User: The target is the CUB domain of human Seizure protein 6 homolog: CSGEITDSAGVVLSPNWPEPYGRGQDCIWGVHVEEDKRIMLDIRVLRIGPGDVLTFYDGDDLTARVLGQYSGPRSHFKLFTSMADVTIQFQSDPGTSVLGYQQGFVIHFFEV

The starting antibody Fv is: VH: QVQLVQSGAEVKKPGASVKVSCKASGYNAPIKLYEWVRQAPRQGLEWMGEINFNFVVIRLNQKFKDRVTMTRDTSTSTVYMELSSLRSEDTAVYYCARNGGSIGMAYWGQGTLVTVSS VL: DIVMTQTPLSLSVTPGQPASISCRSSQSLEDTNGVNLLYWYLHKPGQPPQLLIYEASKRFSGVPDRFSGSGSGTDFTLKISRVEAEDVGVYYCMQDAQDPDTFGGGTKVEIK

Here is the predicted structure of the unmutated complex.
Amino acid sequence: CSGEITDSAGVVLSPNWPEPYGRGQDCIWGVHVEEDKRIMLDIRVLRIGPGDVLTFYDGDDLTARVLGQYSGPRSHFKLFTSMADVTIQFQSDPGTSVLGYQQGFVIHFFEV
Amino acid sequence: QVQLVQSGAEVKKPGASVKVSCKASGYNAPIKLYEWVRQAPRQGLEWMGEINFNFVVIRLNQKFKDRVTMTRDTSTSTVYMELSSLRSEDTAVYYCARNGGSIGMAYWGQGTLVTVSS
Amino acid sequence: DIVMTQTPLSLSVTPGQPASISCRSSQSLEDTNGVNLLYWYLHKPGQPPQLLIYEASKRFSGVPDRFSGSGSGTDFTLKISRVEAEDVGVYYCMQDAQDPDTFGGGTKVEIK
Repeated sequence: CSGEITDSAGVVLSPNWPEPYGRGQDCIWGVHVEEDKRIMLDIRVLRIGPGDVLTFYDGDDLTARVLGQYSGPRSHFKLFTSMADVTIQFQSDPGTSVLGYQQGFVIHFFEV
Repeated sequence: QVQLVQSGAEVKKPGASVKVSCKASGYNAPIKLYEWVRQAPRQGLEWMGEINFNFVVIRLNQKFKDRVTMTRDTSTSTVYMELSSLRSEDTAVYYCARNGGSIGMAYWGQGTLVTVSS
Repeated sequence: DIVMTQTPLSLSVTPGQPASISCRSSQSLEDTNGVNLLYWYLHKPGQPPQLLIYEASKRFSGVPDRFSGSGSGTDFTLKISRVEAEDVGVYYCMQDAQDPDTFGGGTKVEIK
């Protein structure tokens, strides 16, 4: 559930989408577009548990400035990077929570 | 270039339903977002909703929540918008449009006139 | 819902003269990296709407440079430096920052 993506547009999905994601995930995606461009992220679906975290870093690794960090469900929203890279990290609680299964997320990205 | 061709004009009675189609042709982009926008006579533009063709993820204007259904047919590259329980104030030209991400609704269908009259 | 307020409701312009249309939103349309999710559309008689400006100030491909957009936050302006006969129609601002997408009430531009 990790990887590097070099495309002008595409999708990042939670593990098992459209099925619920598993416990104890730690997924890291790097998204890279043309050097002089930026990335628009369009988070279409975000339905993750309150103990699970989706983090967007404004750069090509985990040391970059946090663009946004989210737990729990949230309505559709957009994020713009300052440069040509974003790093996306999804961490699901490894515990034995019985809050029910969570559907996950659908993230579109576009070079802009 | 993306081309959008909509179904023809319709005349309906109050309480009926209408289903407008929007067939796309052109480049096969990785993300296909379709918007529905309407304009009643002598009024402004009104956004109705959006369907993601790839995964059938839908955003709706809550004004239409229980009356609008959006669907798609992958075999014909067509999206549909169905509006139920029609009222006279639903008389409008209905447009589909292709959303290109940050650039917005760059490509529009020709429009479909729906007239609701008793 | 974000309310979009346009002024004026109509303009009657002598060909070759400038025109200016104001759009105000009830909430900020600016994201964390300063991108404003504000669009301008022109709806000419007998045609579908056409995109003019995205991200408040960027011209869509093929739009003449006499059209310019500016503004940030809640206050936006579309300017036409020299109005031509083909510019007749109703101009709408639109926001895509928050569901539902909402349009302004429109500004009708006519030639004297």

Expert: Every structure and every effect on binding here is a model's prediction, not a measurement.

User: Number each chain sequentially, with H: and L: for the antibody's heavy and light chains and no prefix for the target. Does H:Asn52 to Asp leave binding intact?

Expert: Yes, and it greatly improves predicted binding. In CDR-H2, H:Asn52 rests against His108, on a target strand, and hydrogen-bonds to it. Asp keeps the bond with less packing. A carboxylate may be a better partner for the histidine, and its charge may suit nearby Arg44, although no salt bridge appears. This design becomes the incumbent, the one on which further substitutions are made.

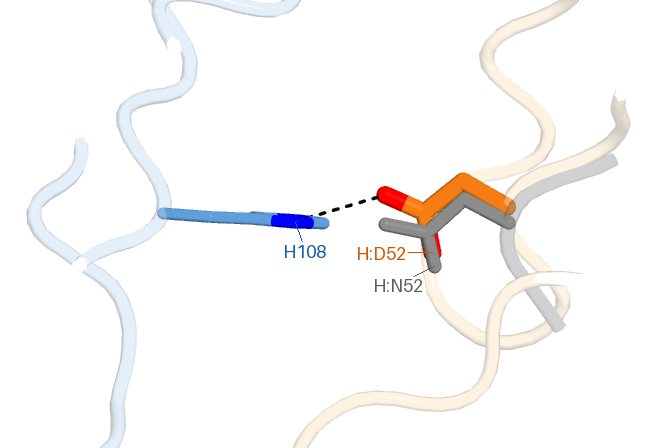
H:Asn52 to Asp beside His108, with the old side chain in gray, the new one in orange and the target in blue. Dashes in these pictures mark polar contacts in a single prediction; the text goes by what most predictions agree on, which may be fewer bonds.

User: What does L:Asn33 to Gly do to the strength of the complex?

Expert: It is predicted to weaken it. This CDR-L1 asparagine hydrogen-bonds to the backbone of Phe80, lies against Ser82 and bonds to Arg38 through its own backbone. Glycine only grazes Phe80, and neighbouring L:Asp31 also loses its bond to the Phe80 backbone. The loop probably suffers because nothing replaces its hold on that strand. The incumbent stays.

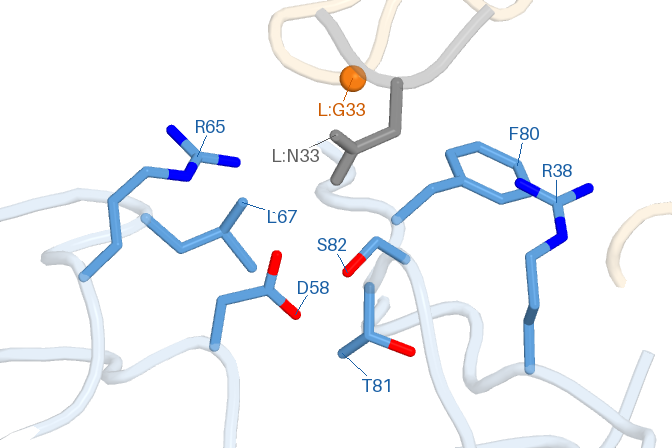
L:Asn33 to Gly, with target residues including Arg38, Arg65, Phe80 and Ser82.

User: How would binding shift if the binder took on H:Leu33 to Asp?

Expert: Predicted binding would probably not shift. The CDR-H1 leucine leans on His108, whereas Asp forms a salt bridge with Arg44 but also sits near the negative Asp42. Elsewhere, H:Asp52 gains packing with His108 and H:Ile31 loses touch with Val11. These gains and costs plausibly cancel, and the incumbent keeps leucine.

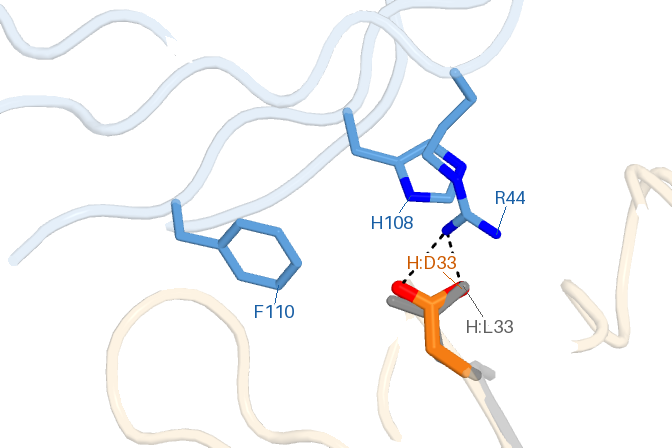
H:Leu33 to Asp, with Arg44, His108 and Phe110.

User: What verdict would you give H:Asp52 to Arg?

Expert: Very unfavourable; predicted binding drops sharply. Asp hydrogen-bonds to His108, but the Arg design cannot be placed reliably on the target, so its contacts are unknown. A long, positive side chain may fit poorly beside His108 and Arg44, though that is only an inference. H:Asp52 stays.

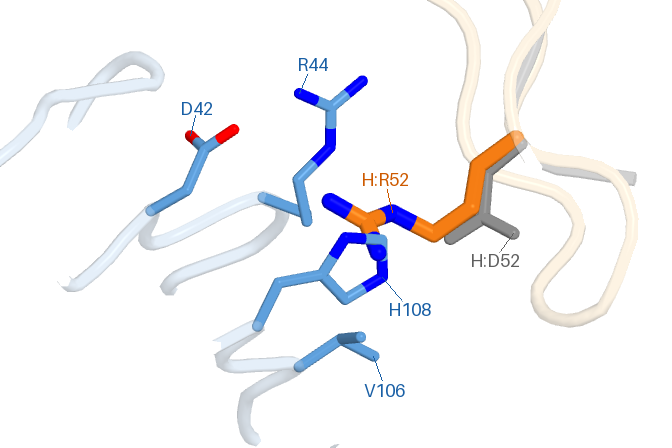
H:Asp52 to Arg, laid onto the earlier design's pose, with Asp42, Arg44, Val106 and His108.

User: I need a binder at least as good as the incumbent. Does H:Phe55 to Leu clear that bar?

Expert: Yes, it is predicted to surpass it. The CDR-H2 phenylalanine lies against Val11 and Leu13, a hydrophobic patch on a target strand. Leucine only brushes those residues and Val106, while H:Arg59 gains contact with Arg44. Lighter contact does not by itself explain an improvement; perhaps the smaller side chain lets the loop settle more comfortably. The H:Leu55 design becomes the incumbent.

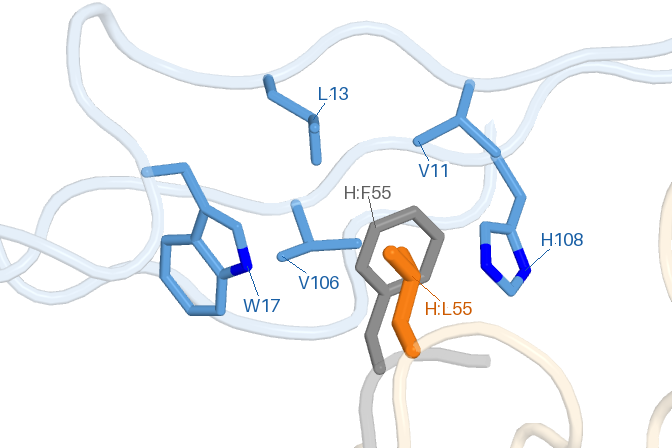
H:Phe55 to Leu, with Val11, Leu13, Trp17, Val106 and His108.

User: Describe the change in predicted affinity resulting from H:Leu33 to Trp.

Expert: Predicted affinity falls steeply. Where leucine touches His108, tryptophan spreads across Asp42, Arg44, His108 and Phe110. Meanwhile, H:Pro30 parts from Ala9, H:Ile31 from Val11 and H:Arg59 from Arg44. The bulky ring seems to make its own contacts by displacing its neighbours, so touching more of the target need not help. The incumbent is unchanged.

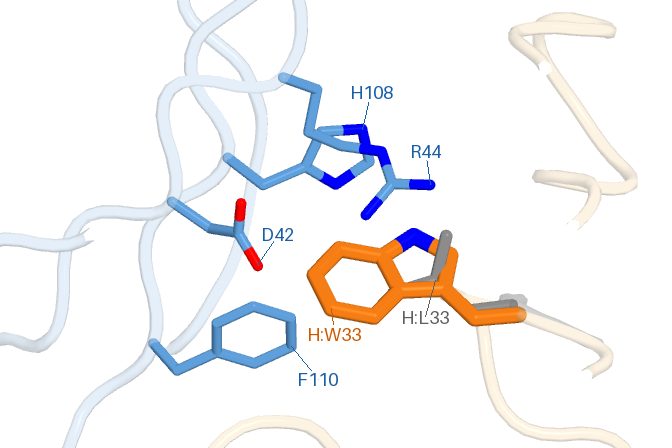
H:Leu33 to Trp, with Asp42, Arg44, His108 and Phe110.

User: Does H:Gly100 to Tyr, together with L:Lys58 to Asn, leave binding intact?

Expert: No, the pair severely impairs modelled binding. H:Gly100 in CDR-H3 only skims Phe110, as does the tyrosine. In CDR-L2, neither L:Lys58 nor its replacement makes lasting contact with the target. The contacts do not explain the loss, and neither substitution can be blamed individually. Neither is kept.

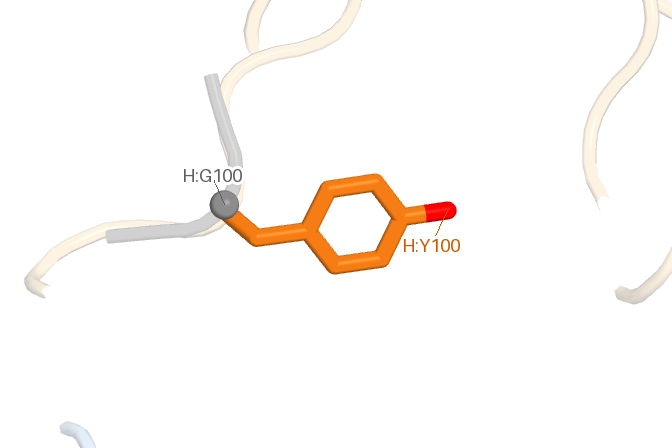
H:Gly100 to Tyr, with no target residue close enough to be drawn.

User: What does L:Asp99 to Asn do to the strength of the complex?

Expert: Nothing notable, according to the prediction. The CDR-L3 aspartate touches and hydrogen-bonds to His76 in a target loop. Asn has no persistent target contact, and H:Arg59 loses its packing with Arg44. The His76 bond therefore appears to contribute little, perhaps because water can satisfy both partners about as well. The incumbent retains Asp.

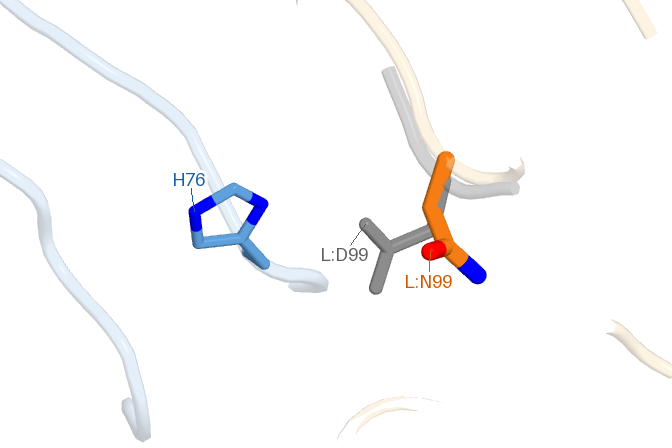
L:Asp99 to Asn, with His76.

User: How would binding shift with both H:Leu33 to Val and L:Asp31 to Ala?

Expert: It would be expected to strengthen. The shorter H:Val33 rests against Arg44 instead of His108, and H:Arg59 gives up its own packing with Arg44. L:Ala31 still touches Phe80 but lacks the aspartate's bond to that residue's backbone. Next door, L:Thr32 now bonds to the Phe80 backbone and contacts Leu67, which may compensate. The gain cannot be assigned to either substitution alone, and both enter the new incumbent.

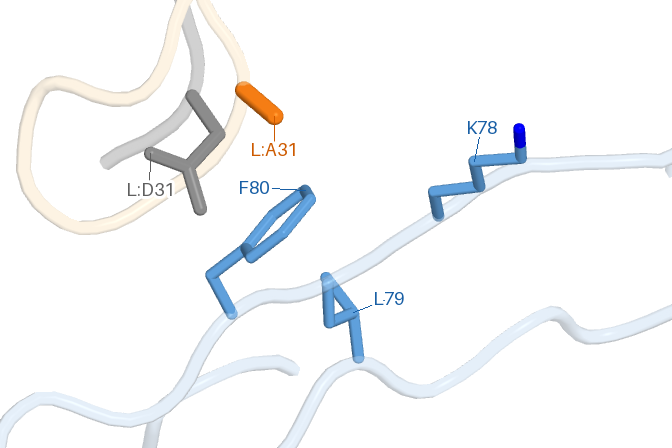
L:Asp31 to Ala, with Lys78, Leu79 and Phe80.

User: What is your verdict on H:Ile31 to Asn?

Expert: Neutral; computed binding is flat. This CDR-H1 isoleucine nestles among Gly10, Val11, His108 and Phe110. Asn keeps all but Val11 and adds hydrogen bonds to the backbones of Gly10 and Phe109. H:Leu55 also closes on Val106, while H:Pro30 leaves Ala9. The new bonds may only repay the lost hydrophobic contact and the cost of stripping water from an amide. The incumbent keeps Ile.

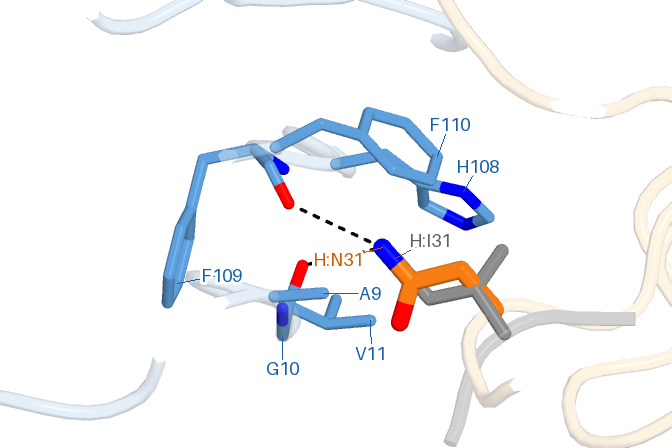
H:Ile31 to Asn, with Ala9, Gly10, Val11, His108, Phe109 and Phe110.

User: Is a design with H:Val33 to Trp and L:Asp99 to Asn at least as good as the incumbent?

Expert: No, its predicted binding falls short. Valine touches only Arg44, while tryptophan also reaches Asp42, His108 and Phe110 and hydrogen-bonds to His108. L:Asn99 lets go of His76, and H:Arg59 loses its bond to that histidine too. On the previous incumbent, this Trp alone is harmful and this Asn alone is neutral, so the ring's bulk is the likelier cause. Neither is carried forward.

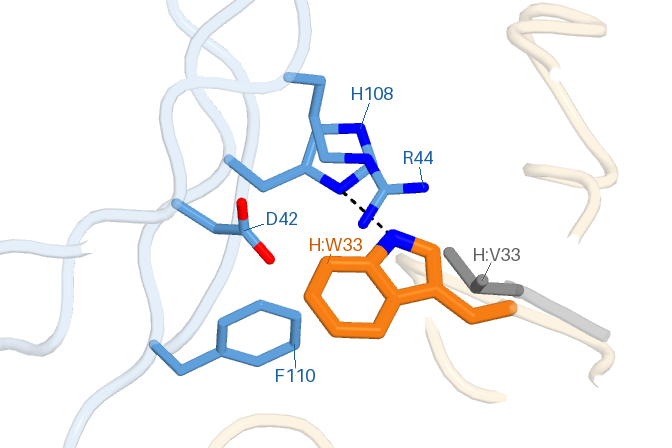
H:Val33 to Trp, with Asp42, Arg44, His108 and Phe110.

User: Describe the change in predicted affinity from H:Gly101 to Lys combined with L:Asp99 to Ser.

Expert: Predicted affinity holds steady. The CDR-H3 glycine makes only glancing contact with Met40 and Phe110, whereas lysine lies against Phe110. L:Ser99 loses the bond to His76, as does H:Arg59, and H:Pro30 separates from Ala9, while L:Tyr39 gains a hydrogen bond to Lys78. This fits a modest role for the His76 bonds, although opposing effects could be cancelling. The incumbent stands.

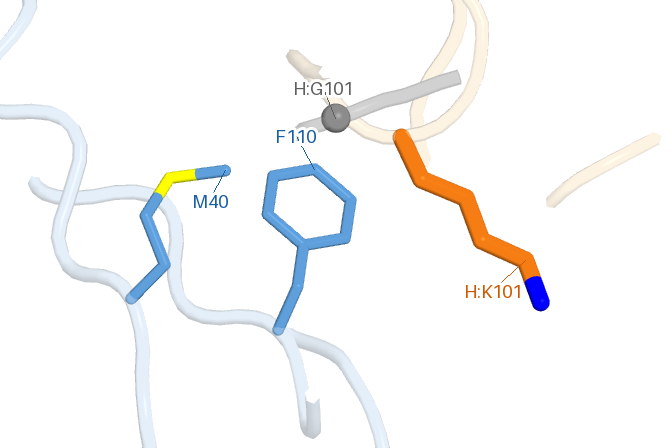
H:Gly101 to Lys, with Met40 and Phe110.

User: Does L:Ala31 to Val leave binding intact?

Expert: Yes, predicted binding is essentially untouched. Both small hydrophobic side chains sit against Phe80. With valine, L:Asn33 also meets Thr81 and L:Glu55 meets Phe80, without a clear benefit. The site seems to have room for a branched side chain but no need of one. Alanine stays in the incumbent.

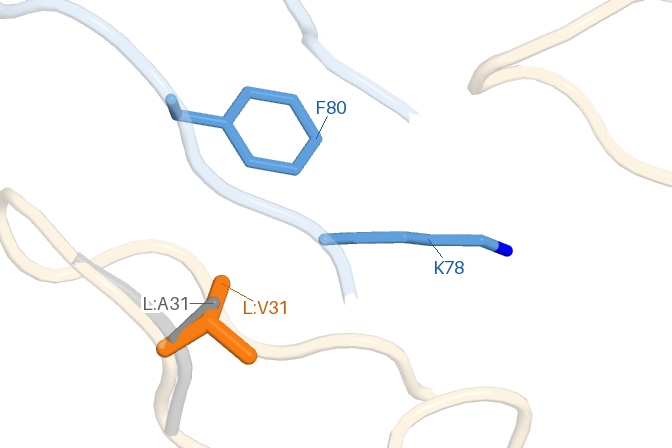
L:Ala31 to Val, with Lys78 and Phe80.

User: What do L:Thr32 to Glu and L:Asn33 to Gly together do to the strength of the complex?

Expert: Nothing notable is predicted. In the incumbent, L:Asn33 hydrogen-bonds to Asp58, Arg65 and the Phe80 backbone and touches Ser82. Glycine trades all that for a bond from its backbone to Arg38. Like threonine, L:Glu32 contacts Leu67; it also reaches Leu79 and bonds backbone to backbone with Phe80.

The same glycine weakens predicted binding in an earlier design, where the loop loses its bonds to the Phe80 backbone. Keeping such a bond may be what makes it tolerable here, but the background differs too, so Glu cannot take sole credit. The incumbent remains.

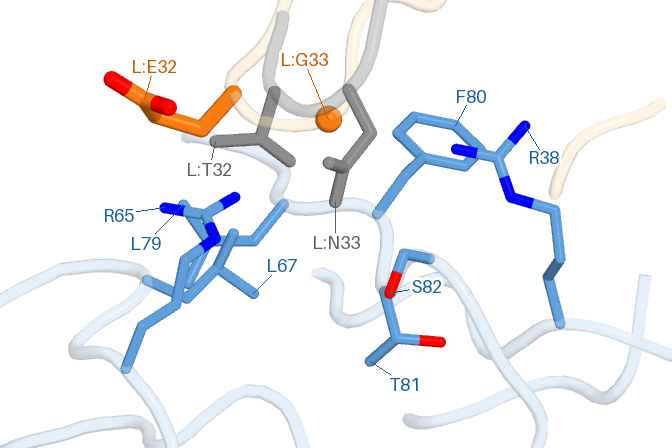
L:Thr32 to Glu and L:Asn33 to Gly, with target residues including Arg38, Arg65, Leu67, Leu79, Phe80 and Ser82.

User: Which design is best overall?

Expert: The incumbent, which carries H:Leu33 to Val, H:Asn52 to Asp, H:Phe55 to Leu and L:Asp31 to Ala. It is predicted to bind far better than the start, and its interface is modelled with confidence.

Its sequence is: VH: QVQLVQSGAEVKKPGASVKVSCKASGYNAPIKVYEWVRQAPRQGLEWMGEIDFNLVVIRLNQKFKDRVTMTRDTSTSTVYMELSSLRSEDTAVYYCARNGGSIGMAYWGQGTLVTVSS VL: DIVMTQTPLSLSVTPGQPASISCRSSQSLEATNGVNLLYWYLHKPGQPPQLLIYEASKRFSGVPDRFSGSGSGTDFTLKISRVEAEDVGVYYCMQDAQDPDTFGGGTKVEIK

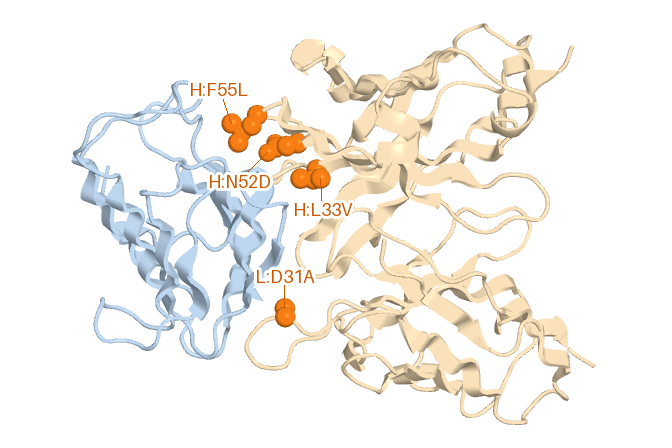
The whole final complex, with the target in pale blue, the binder in pale orange and the side chains that differ from the start as orange spheres.

User: What does this target want from a binder?

Expert: The predictions favour a heavy chain fitted around His108 and Arg44. The clearest preference is for the short, acidic H:Asp52 as a hydrogen-bond partner for His108. Leucine is preferred to phenylalanine at H:55, near Val11 and Leu13. H:33 suits a modest side chain such as Val, Leu or Asp, and H:31 accepts either hydrophobic Ile or hydrogen-bonding Asn.

For the light chain, they favour a CDR-L1 that surrounds Phe80 and hydrogen-bonds to its backbone, as L:Thr32 and L:Asn33 do, with Ala or Val at L:31. L:Val35 and L:Leu37 also contact Phe80, and salt bridges join H:Glu50 to Arg44 and L:Asp96 to Lys78, but no design tests those binder positions. The bond from L:Asp99 to His76 appears dispensable.

The predictions argue against Arg at H:52, Trp at H:33, the combination of H:Tyr100 with L:Asn58, and Gly at L:33 when no neighbour holds the Phe80 backbone.